The starting design is a 69-residue minibinder whose two helices lie against a bacterial response regulator. Every structure here is a prediction, and computation alone decides whether a mutation strengthens, weakens or maintains binding.

Target sequence: MSDTKARLLLVDDEESFRTTLGKRLTERQYDVKSVGSGMEALDLLATTPIDVVILDIRMPGLSGIETLAEIRAKHLGVEVVLLTGHGDVPSAVEGMRLGAFDYLMKPYEIEGLLAKIEEAHAVKKEREERLRKAEERAQLDRLEKSMRF

Starting binder: SKRLYAEMLRLLARIAAIQKKLKYNPDMSGEERARLEREFDETADEAERVYEEYKAAERRRRANGGPDD

Computed backbone of the complex, before any changes:
Amino acid sequence: MSDTKARLLLVDDEESFRTTLGKRLTERQYDVKSVGSGMEALDLLATTPIDVVILDIRMPGLSGIETLAEIRAKHLGVEVVLLTGHGDVPSAVEGMRLGAFDYLMKPYEIEGLLAKIEEAHAVKKEREERLRKAEERAQLDRLEKSMRF
Amino acid sequence: SKRLYAEMLRLLARIAAIQKKLKYNPDMSGEERARLEREFDETADEAERVYEEYKAAERRRRANGGPDD
């Protein structure tokens, strides 16, 4: 059993929501960082290992959707779970089209969010294992070729 | 209304399921991929139609003093 849970980044412009959800996730032993804007999220991702981003899509302007697009373009190993407002169908559809891992519509049960976080983390770990195996096979192949001389 | 909201959730859940198949099944045939992409688009269009109906129903309910749920 891993004693390290997913490394989380919570992105939401509402400080009280960010603080409350962050505390609940920390109580469940996640390593949680939080920021109030899409730009802050992108800055943090450039320097900090994160497995799953929990992204509120209803931030001022188009920053939530733009933030998702940037994560997908620059941080392919990071999975994104979207939080959308009640009945915000267009945002949920666009987020899924842009490659978010999944979405949750507010209000939601915390256990539902935890399930999506764990599912996203499992996918990330599976991708990393595939890459490790591919690199190992490539190294063995190069070694075999060099030994033929 | 509750019926419209439930239908929206069902359609969004189907959209999410389709996207996961498209994103995480690298061995999918081109024909199956095209079929799922069409289903995604059709389901998204239906979700938009139900969403507009839901918004209209909610505006009528609020004008009549009903609850927000």
């Amino acid at each position: 059993m891993s004693d390290t849970k997913a490394r989380l980044l919570l992105v939401d412009d509402e400080e009280s929501f960010r603080t409350t959800l962050g505390k609940r996730l920390t109580e469940r032993q996640y390593d949680v960082k939080s920021v109030g804007s899409g730009m802050e999220a992108l800055d943090l991702l450039a320097t900090t290992p994160i497995d799953v981003v929990i992204l509120d899509i209803r931030m001022p302007g188009l920053s939530g959707i733009e933030t998702l697009a940037e994560i997908r373009a620059k941080h392919l190993g990071v999975e994104v779970v979207l939080l959308t407002g009640h009945g915000d169908v267009p945002s949920a559809v666009e987020g899924m089209r842009l490659g978010a891992f999944d979405y949750l519509m507010k209000p939601y049960e915390i256990e539902g969010l935890l399930a999506k976080i764990e599912e996203a983390h499992a996918v990330k770990k599976e991708r990393e294992e595939r890459l490790r195996k591919a690199e190992e096979r490539a190294q063995l192949d190069r070694l075999e070729k060099s030994m033929r001389f | 209304s509750k019926r419209l909201y439930a239908e929206m959730l069902r359609l969004l859940a189907r959209i999410a399921a389709i996207q996961k198949k498209l994103k995480y099944n690298p061995d999918m045939s081109g024909e199956e991929r095209a079929r799922l992409e069409r289903e995604f688009d059709e389901t998204a269009d239906e979700a938009e139609r139900v969403y507009e109906e839901y918004k209209a129903a909610e505006r009528r309910r609020r004008a009549n003093g009903g609850p927000d749920d």

On the binder's first helix, Met8, Leu12, Ile15 and Gln19 cover a largely nonpolar patch formed by target Val89, Ala92, Met96 and Tyr103. Binder Tyr5 hydrogen-bonds to target His86 at one end, while binder Lys20 and Lys23 meet acidic groups at the other. The second helix contributes Phe40, Asp41, Tyr51 and Tyr54. Each mutant is made from and compared with the reference, the best design up to that point.

## Ala44 and Tyr54

What comes of mutating alanine 44 to proline and tyrosine 54 to valine? Both sit on the second helix, where Ala44 grazes target Val93 and Arg97 and Tyr54 hydrogen-bonds to target His86.

Computed binding goes down sharply. Pro44 packs against Val93 and Arg97, but Val54 has no lasting contact, and binder Tyr5 also loses its bond to His86. Either the missing bonds or proline's disruption of the helix could be responsible.

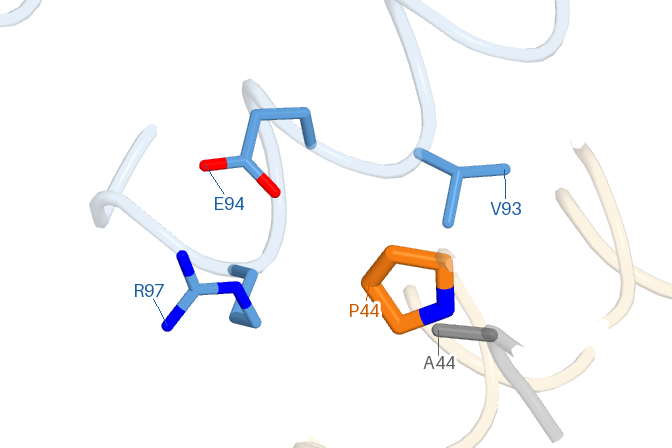
Alanine 44 to proline near target Val93, Glu94 and Arg97, with the old binder overlaid on the new pose; the old side chain is gray, the new one orange and target residues blue. Each close-up shows one of several predicted models, with close polar atoms joined by dashes; some don't hold up in repeat predictions, and the text doesn't count them.

## Leu9 and Lys20

How does the first helix take leucine 9 to methionine and lysine 20 to arginine? Leu9 brushes target Tyr103 and Met105. Lys20 rests on target Phe101 and Asp102 and forms salt bridges with Asp102 and Glu119.

Computed binding holds about level, so the reference stays. Met9 packs against Met105, and Arg20 keeps both salt bridges. Each mutation probably preserves the chemistry that matters.

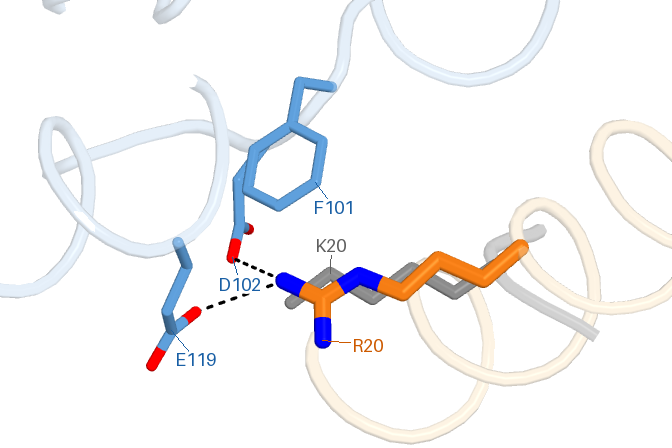
Lysine 20 to arginine, with target Phe101, Asp102 and Glu119.

## Phe40 and Ala47

What about phenylalanine 40 to tryptophan with alanine 47 to lysine? On the second helix, Phe40 lies against target Met96 and Arg97, and Ala47 only just reaches target Val89.

This mutant is far less likely to bind, by the model, and cannot be placed reliably on the target. Both side chains grow, and one brings charge toward a nonpolar patch, so either might obstruct the fit.

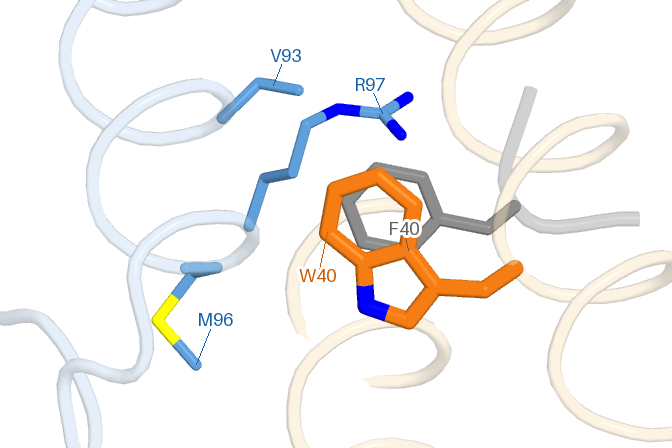
Phenylalanine 40 to tryptophan, with target Val93, Met96 and Arg97.

## Leu12 and Lys23

What follows from leucine 12 to serine and lysine 23 to arginine? Leu12 packs against target Val89, Ala92 and Tyr103. Lys23 pairs with target Glu79 and hydrogen-bonds to the Gly99 backbone, close to the like charge of Arg72.

Computed binding goes down. Arg23 keeps those interactions and adds a bond to the Ala100 backbone, whereas Ser12 retains only Tyr103. Lost nonpolar packing is the likelier cause, though the mutations are not separated.

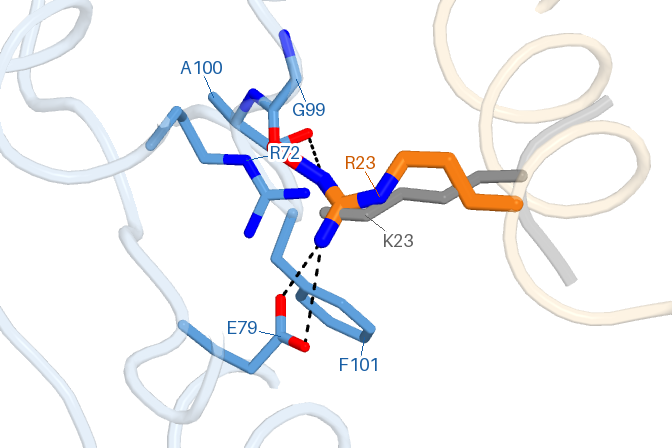
Lysine 23 to arginine, with target Arg72, Glu79, Gly99, Ala100 and Phe101.

## Ala13

Does alanine 13 to glutamine matter? This first-helix alanine makes glancing contact with target Tyr103.

By the model, the mutant is about as likely to bind as the reference, which is kept. Gln13 also just skims Tyr103, suggesting that the extra length points away from the interface.

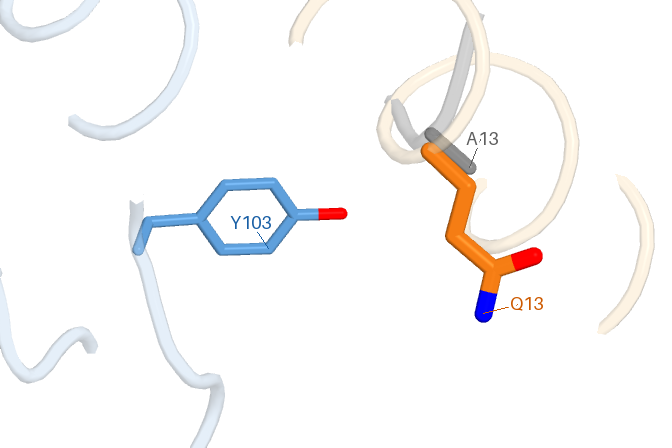
Alanine 13 to glutamine, beside target Tyr103.

## Leu12

What does leucine 12 to tryptophan do alone? The leucine sits among target Val89, Ala92 and Tyr103.

There is a steep fall in computed binding, and no dependable pose emerges. Tryptophan is also hydrophobic, but its rigid double ring is probably too large for the space that leucine fills.

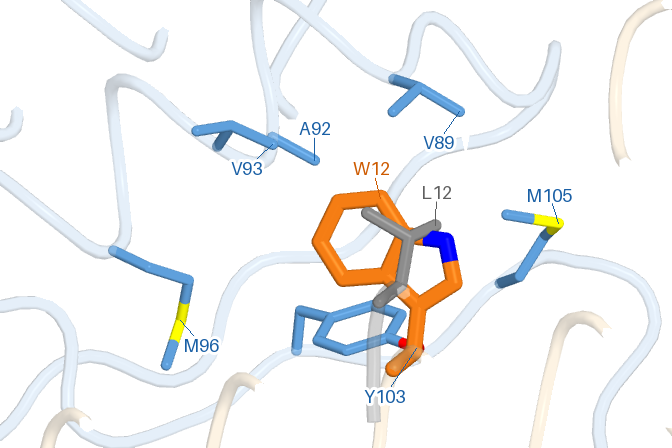
Leucine 12 to tryptophan, with target Val89, Ala92, Val93, Met96, Tyr103 and Met105.

## Glu48

How does glutamate 48 to phenylalanine fare? The glutamate, on the second helix, scarcely reaches target Val89.

Computed binding goes up, and this mutant becomes the reference. Phe48 packs against target Val89, Pro90 and Val93, while binder Leu12 gains contact with target Met105. The ring likely covers nonpolar surface that a carboxylate suits poorly.

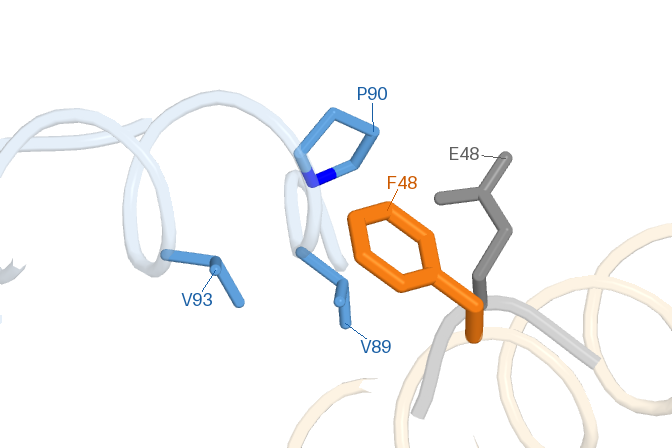
Glutamate 48 to phenylalanine, with target Val89, Pro90 and Val93.

## Glu52

What is the effect of reversing a charge, with glutamate 52 to arginine? This second-helix residue has no persistent contact with the target.

Computed binding is essentially unchanged, and the mutation is not kept. Arg52 finds no partner either, so its charge is probably too remote to matter.

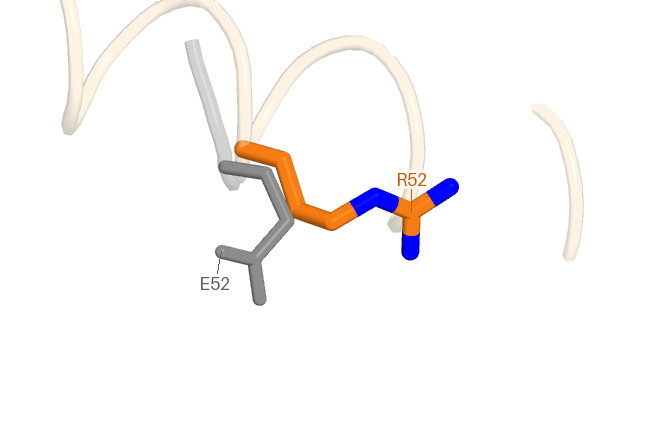
Glutamate 52 to arginine, with no target residue near enough to draw.

## Tyr24

What happens with tyrosine 24 to glutamate? At the end of the first helix, Tyr24 hydrogen-bonds to target Glu79 and packs against Phe101 and Val123.

The mutant is more likely to bind, by the model, and takes over as the reference. Glu24 only grazes Val123, so its own contacts do not explain the gain. Elsewhere, binder Tyr5 adds target Val89 and a bond to the His86 backbone, and binder Leu12 adds target Val93, while a few other contacts lapse. The binder may be settling into a better position.

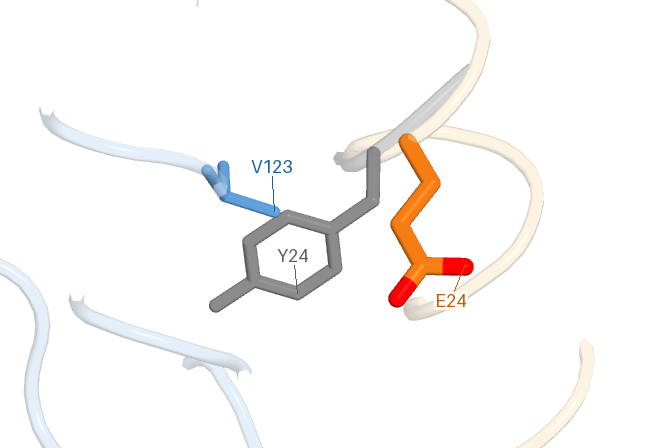
Tyrosine 24 to glutamate near target Val123, with the old binder overlaid on the new pose.

## Tyr5

What if a hydroxyl is removed, with tyrosine 5 to phenylalanine? Early in the first helix, Tyr5 packs against target His86 and Val89 and hydrogen-bonds to His86, including its backbone.

Down goes computed binding. Phe5 touches target His86 and Met105 but makes neither hydrogen bond, and binder Leu12 and Ile15 lose target Val93. The hydroxyl appears to help anchor the helix.

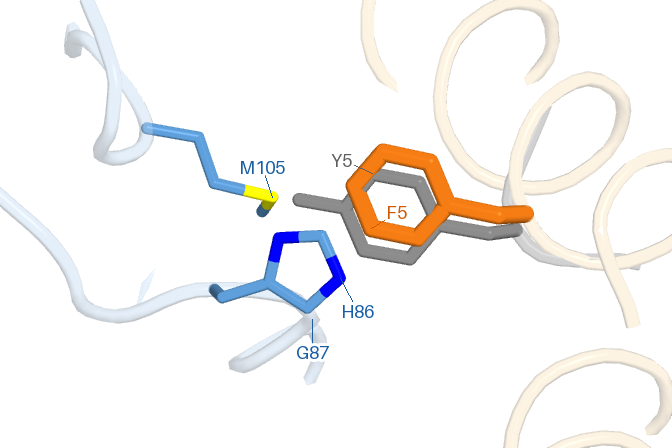
Tyrosine 5 to phenylalanine near target His86, Gly87 and Met105, with the old binder overlaid on the new pose.

## Leu12 and Lys20

How do leucine 12 to methionine and lysine 20 to leucine work together? Leu12 now contacts target Val89, Ala92, Val93 and Tyr103, and Lys20 forms a salt bridge with target Glu119.

By the model, the mutant is much less likely to bind. Met12 keeps only Val93 and Tyr103, Leu20 trades the salt bridge for packing on target Phe101, and binder Tyr5 loses its bonds to target His86. Poorer shape matching and the missing charge may both contribute.

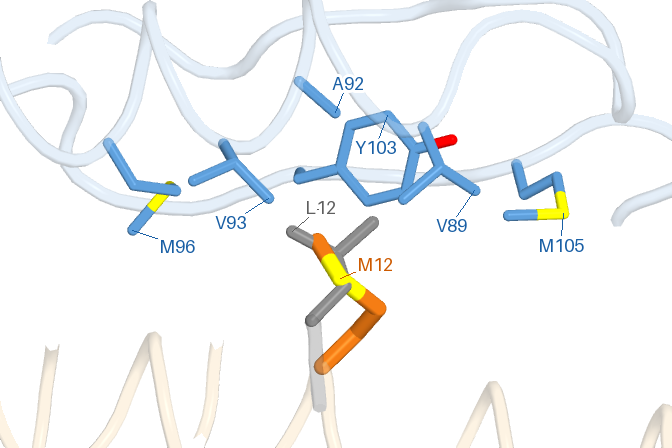
Leucine 12 to methionine, with target Val89, Ala92, Val93, Met96, Tyr103 and Met105.

## Asp45 and Gly66

What results from aspartate 45 to glutamate and glycine 66 to aspartate? Asp45, on the second helix, pairs with target Arg97. Gly66 lies in the binder's tail, without regular target contact.

Computed binding goes down. Neither new residue holds on to the target, and binder Tyr5 and Leu12 shed some contacts. The lost salt bridge or a shift of the binder could matter, but the cause is uncertain.

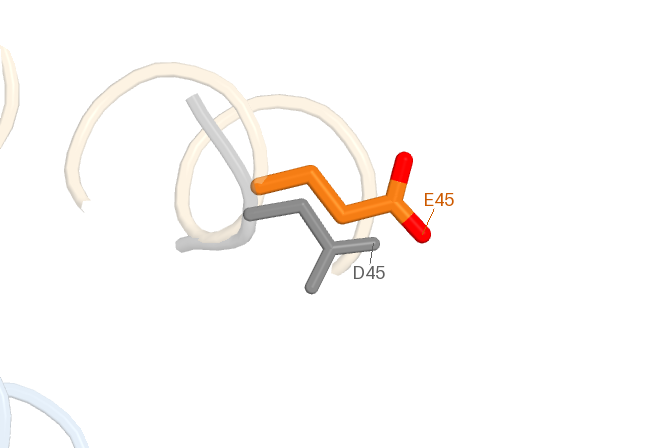
Aspartate 45 to glutamate, with the old binder overlaid on the new pose and no target residue near enough to draw.

## Ala44 and Pro67

What about alanine 44 to valine with proline 67 to aspartate? Ala44 now rests against target Arg97, while Pro67, in the tail, has no stable partner.

Computed binding goes up, and both mutations enter the reference. Val44 packs against target Val93 as well as Arg97, and binder Met8 gains target Val89 and Pro90. Asp67 stays clear, so a snugger fit at 44 is the likely, though unisolated, explanation. Binder Asp41 and Asp45 both lose their salt bridges to Arg97, suggesting that these are dispensable.

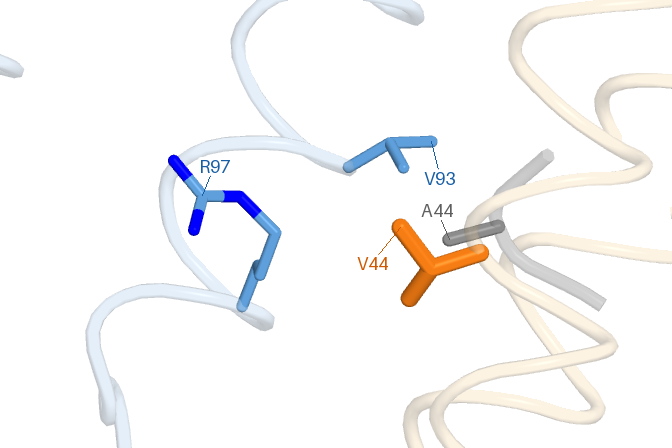
Alanine 44 to valine, with target Val93 and Arg97.

## Leu12 and Lys23 on the current reference

How does this reference respond to leucine 12 to tryptophan with lysine 23 to leucine? Leu12 touches target Ala92, Val93 and Tyr103. Lys23 bonds to target Glu79 and the Gly99 backbone and lies along Phe101 and Val123.

The mutant is far less likely to bind, by the model, and has no credible pose. Trp12 did the same alone, so crowding may suffice as an explanation. Leucine cannot make lysine's polar bonds, but that cost is not isolated.

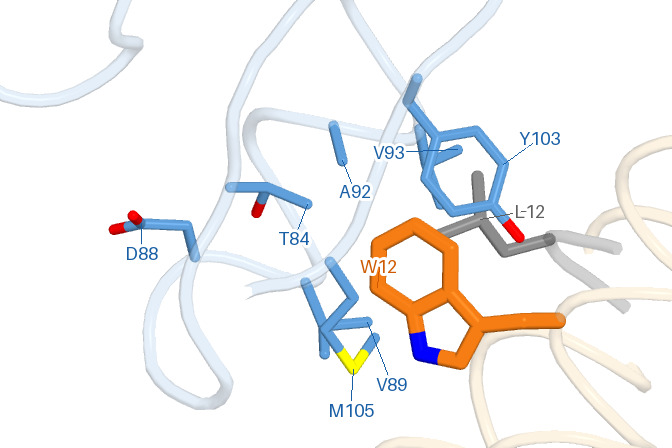
Leucine 12 to tryptophan, with target residues including Val89, Ala92, Val93, Tyr103 and Met105.

## Ile15

What does isoleucine 15 to aspartate do? Midway along the first helix, Ile15 packs against target Val93 and Met96.

Computed binding goes down a long way, leaving the pose unresolved. Aspartate would remove hydrophobic packing and press a charge against nonpolar side chains, which probably explains the loss.

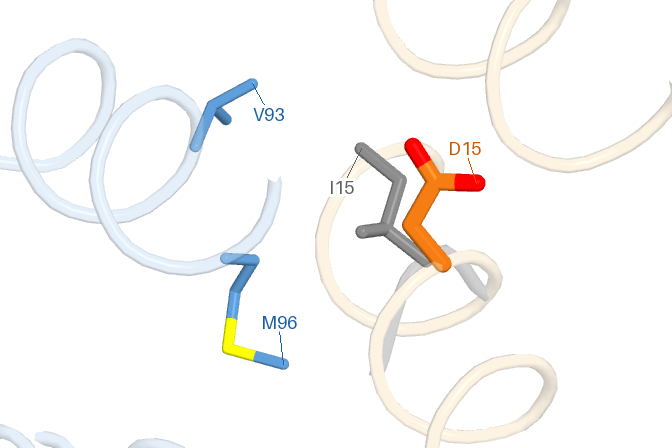
Isoleucine 15 to aspartate near target Val93 and Met96, with the mutant overlaid on the earlier design's pose.

## Met8 and Val44

What comes of methionine 8 to arginine and valine 44 to phenylalanine? Met8 covers target Val89 and Pro90, and Val44 sits against target Val93 and Arg97.

A large drop in computed binding follows, with no trustworthy placement. Arg8 brings charge to a nonpolar surface, and Phe44 may overfill a space that accommodates alanine or valine. Either could be enough.

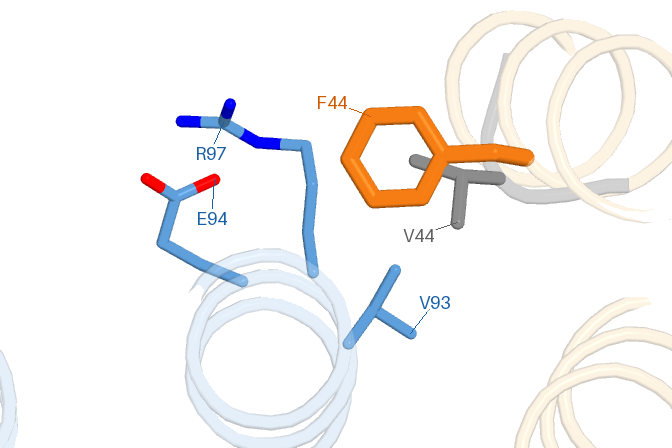
Valine 44 to phenylalanine near target Val93, Glu94 and Arg97, with the mutant overlaid on the earlier design's pose.

## Gln19

How does glutamine 19 to tryptophan turn out? On the first helix, Gln19 packs against target Met96 and hydrogen-bonds to the backbone at Met96 and Ala100.

By the model, this mutant is much less likely to bind. Trp19 keeps the Met96 contacts and reaches target Arg97 but loses the Ala100 bond, and binder Tyr5 and Met8 lose contacts farther along. Glutamine's slim amide can both donate and accept hydrogen bonds, and likely fits here better than a bulky ring.

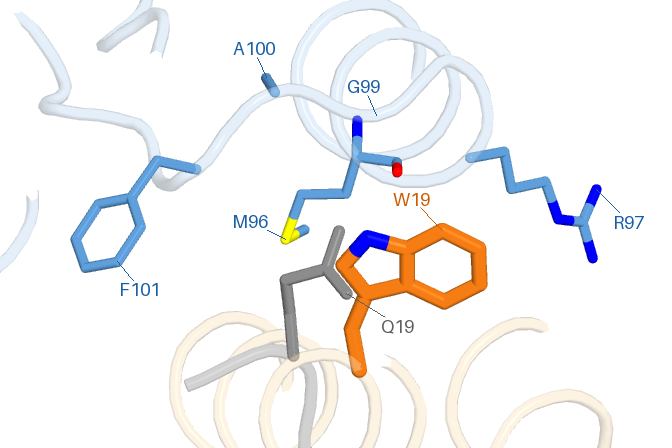
Glutamine 19 to tryptophan, with target Met96, Arg97, Gly99, Ala100 and Phe101.

## What does this target want from a binder?

The best design carries glutamate 48 to phenylalanine, tyrosine 24 to glutamate, alanine 44 to valine and proline 67 to aspartate. It is far more likely to bind than the starting design, by the model, and its interface is confidently predicted.

Final binder: SKRLYAEMLRLLARIAAIQKKLKENPDMSGEERARLEREFDETVDEAFRVYEEYKAAERRRRANGGDDD

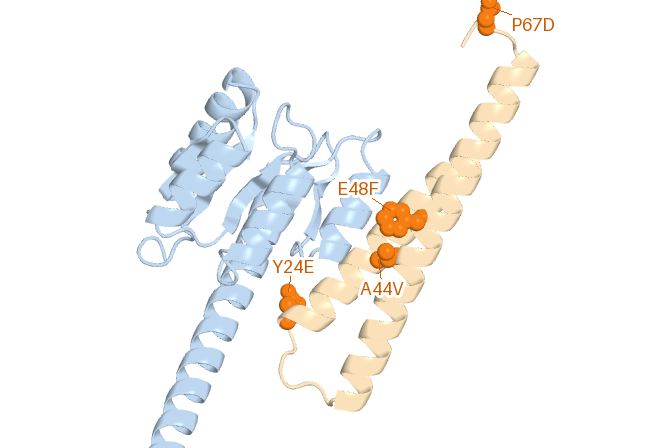
The final complex, with the target pale blue, the binder pale orange and side chains that differ from the start as orange spheres.

The predictions favor closely fitted hydrophobic side chains over the target surface from Val89 to Met96 and at Tyr103. Binder Leu12 and Ile15 lie at the center, flanked by Met8, Phe40, a compact valine at 44 and an aromatic ring at 48.

Around that core, they favor binder Tyr5 bonding to target His86 and binder Gln19 bonding to the target backbone. Positive residues at binder positions 20 and 23 suit target Glu119 and Glu79, although these were changed only alongside other mutations. Glutamate is preferred to tyrosine at binder position 24, for unclear reasons, while positions 13 and 52 tolerate the changes tried.

The predictions argue against tryptophan at binder positions 12 and 19, aspartate at 15 and losing the hydroxyl at 5. Less certainly, from paired mutations, they discourage shrinking Leu12, enlarging Phe40, placing proline or a large ring at 44, and adding charge at 8 or 47.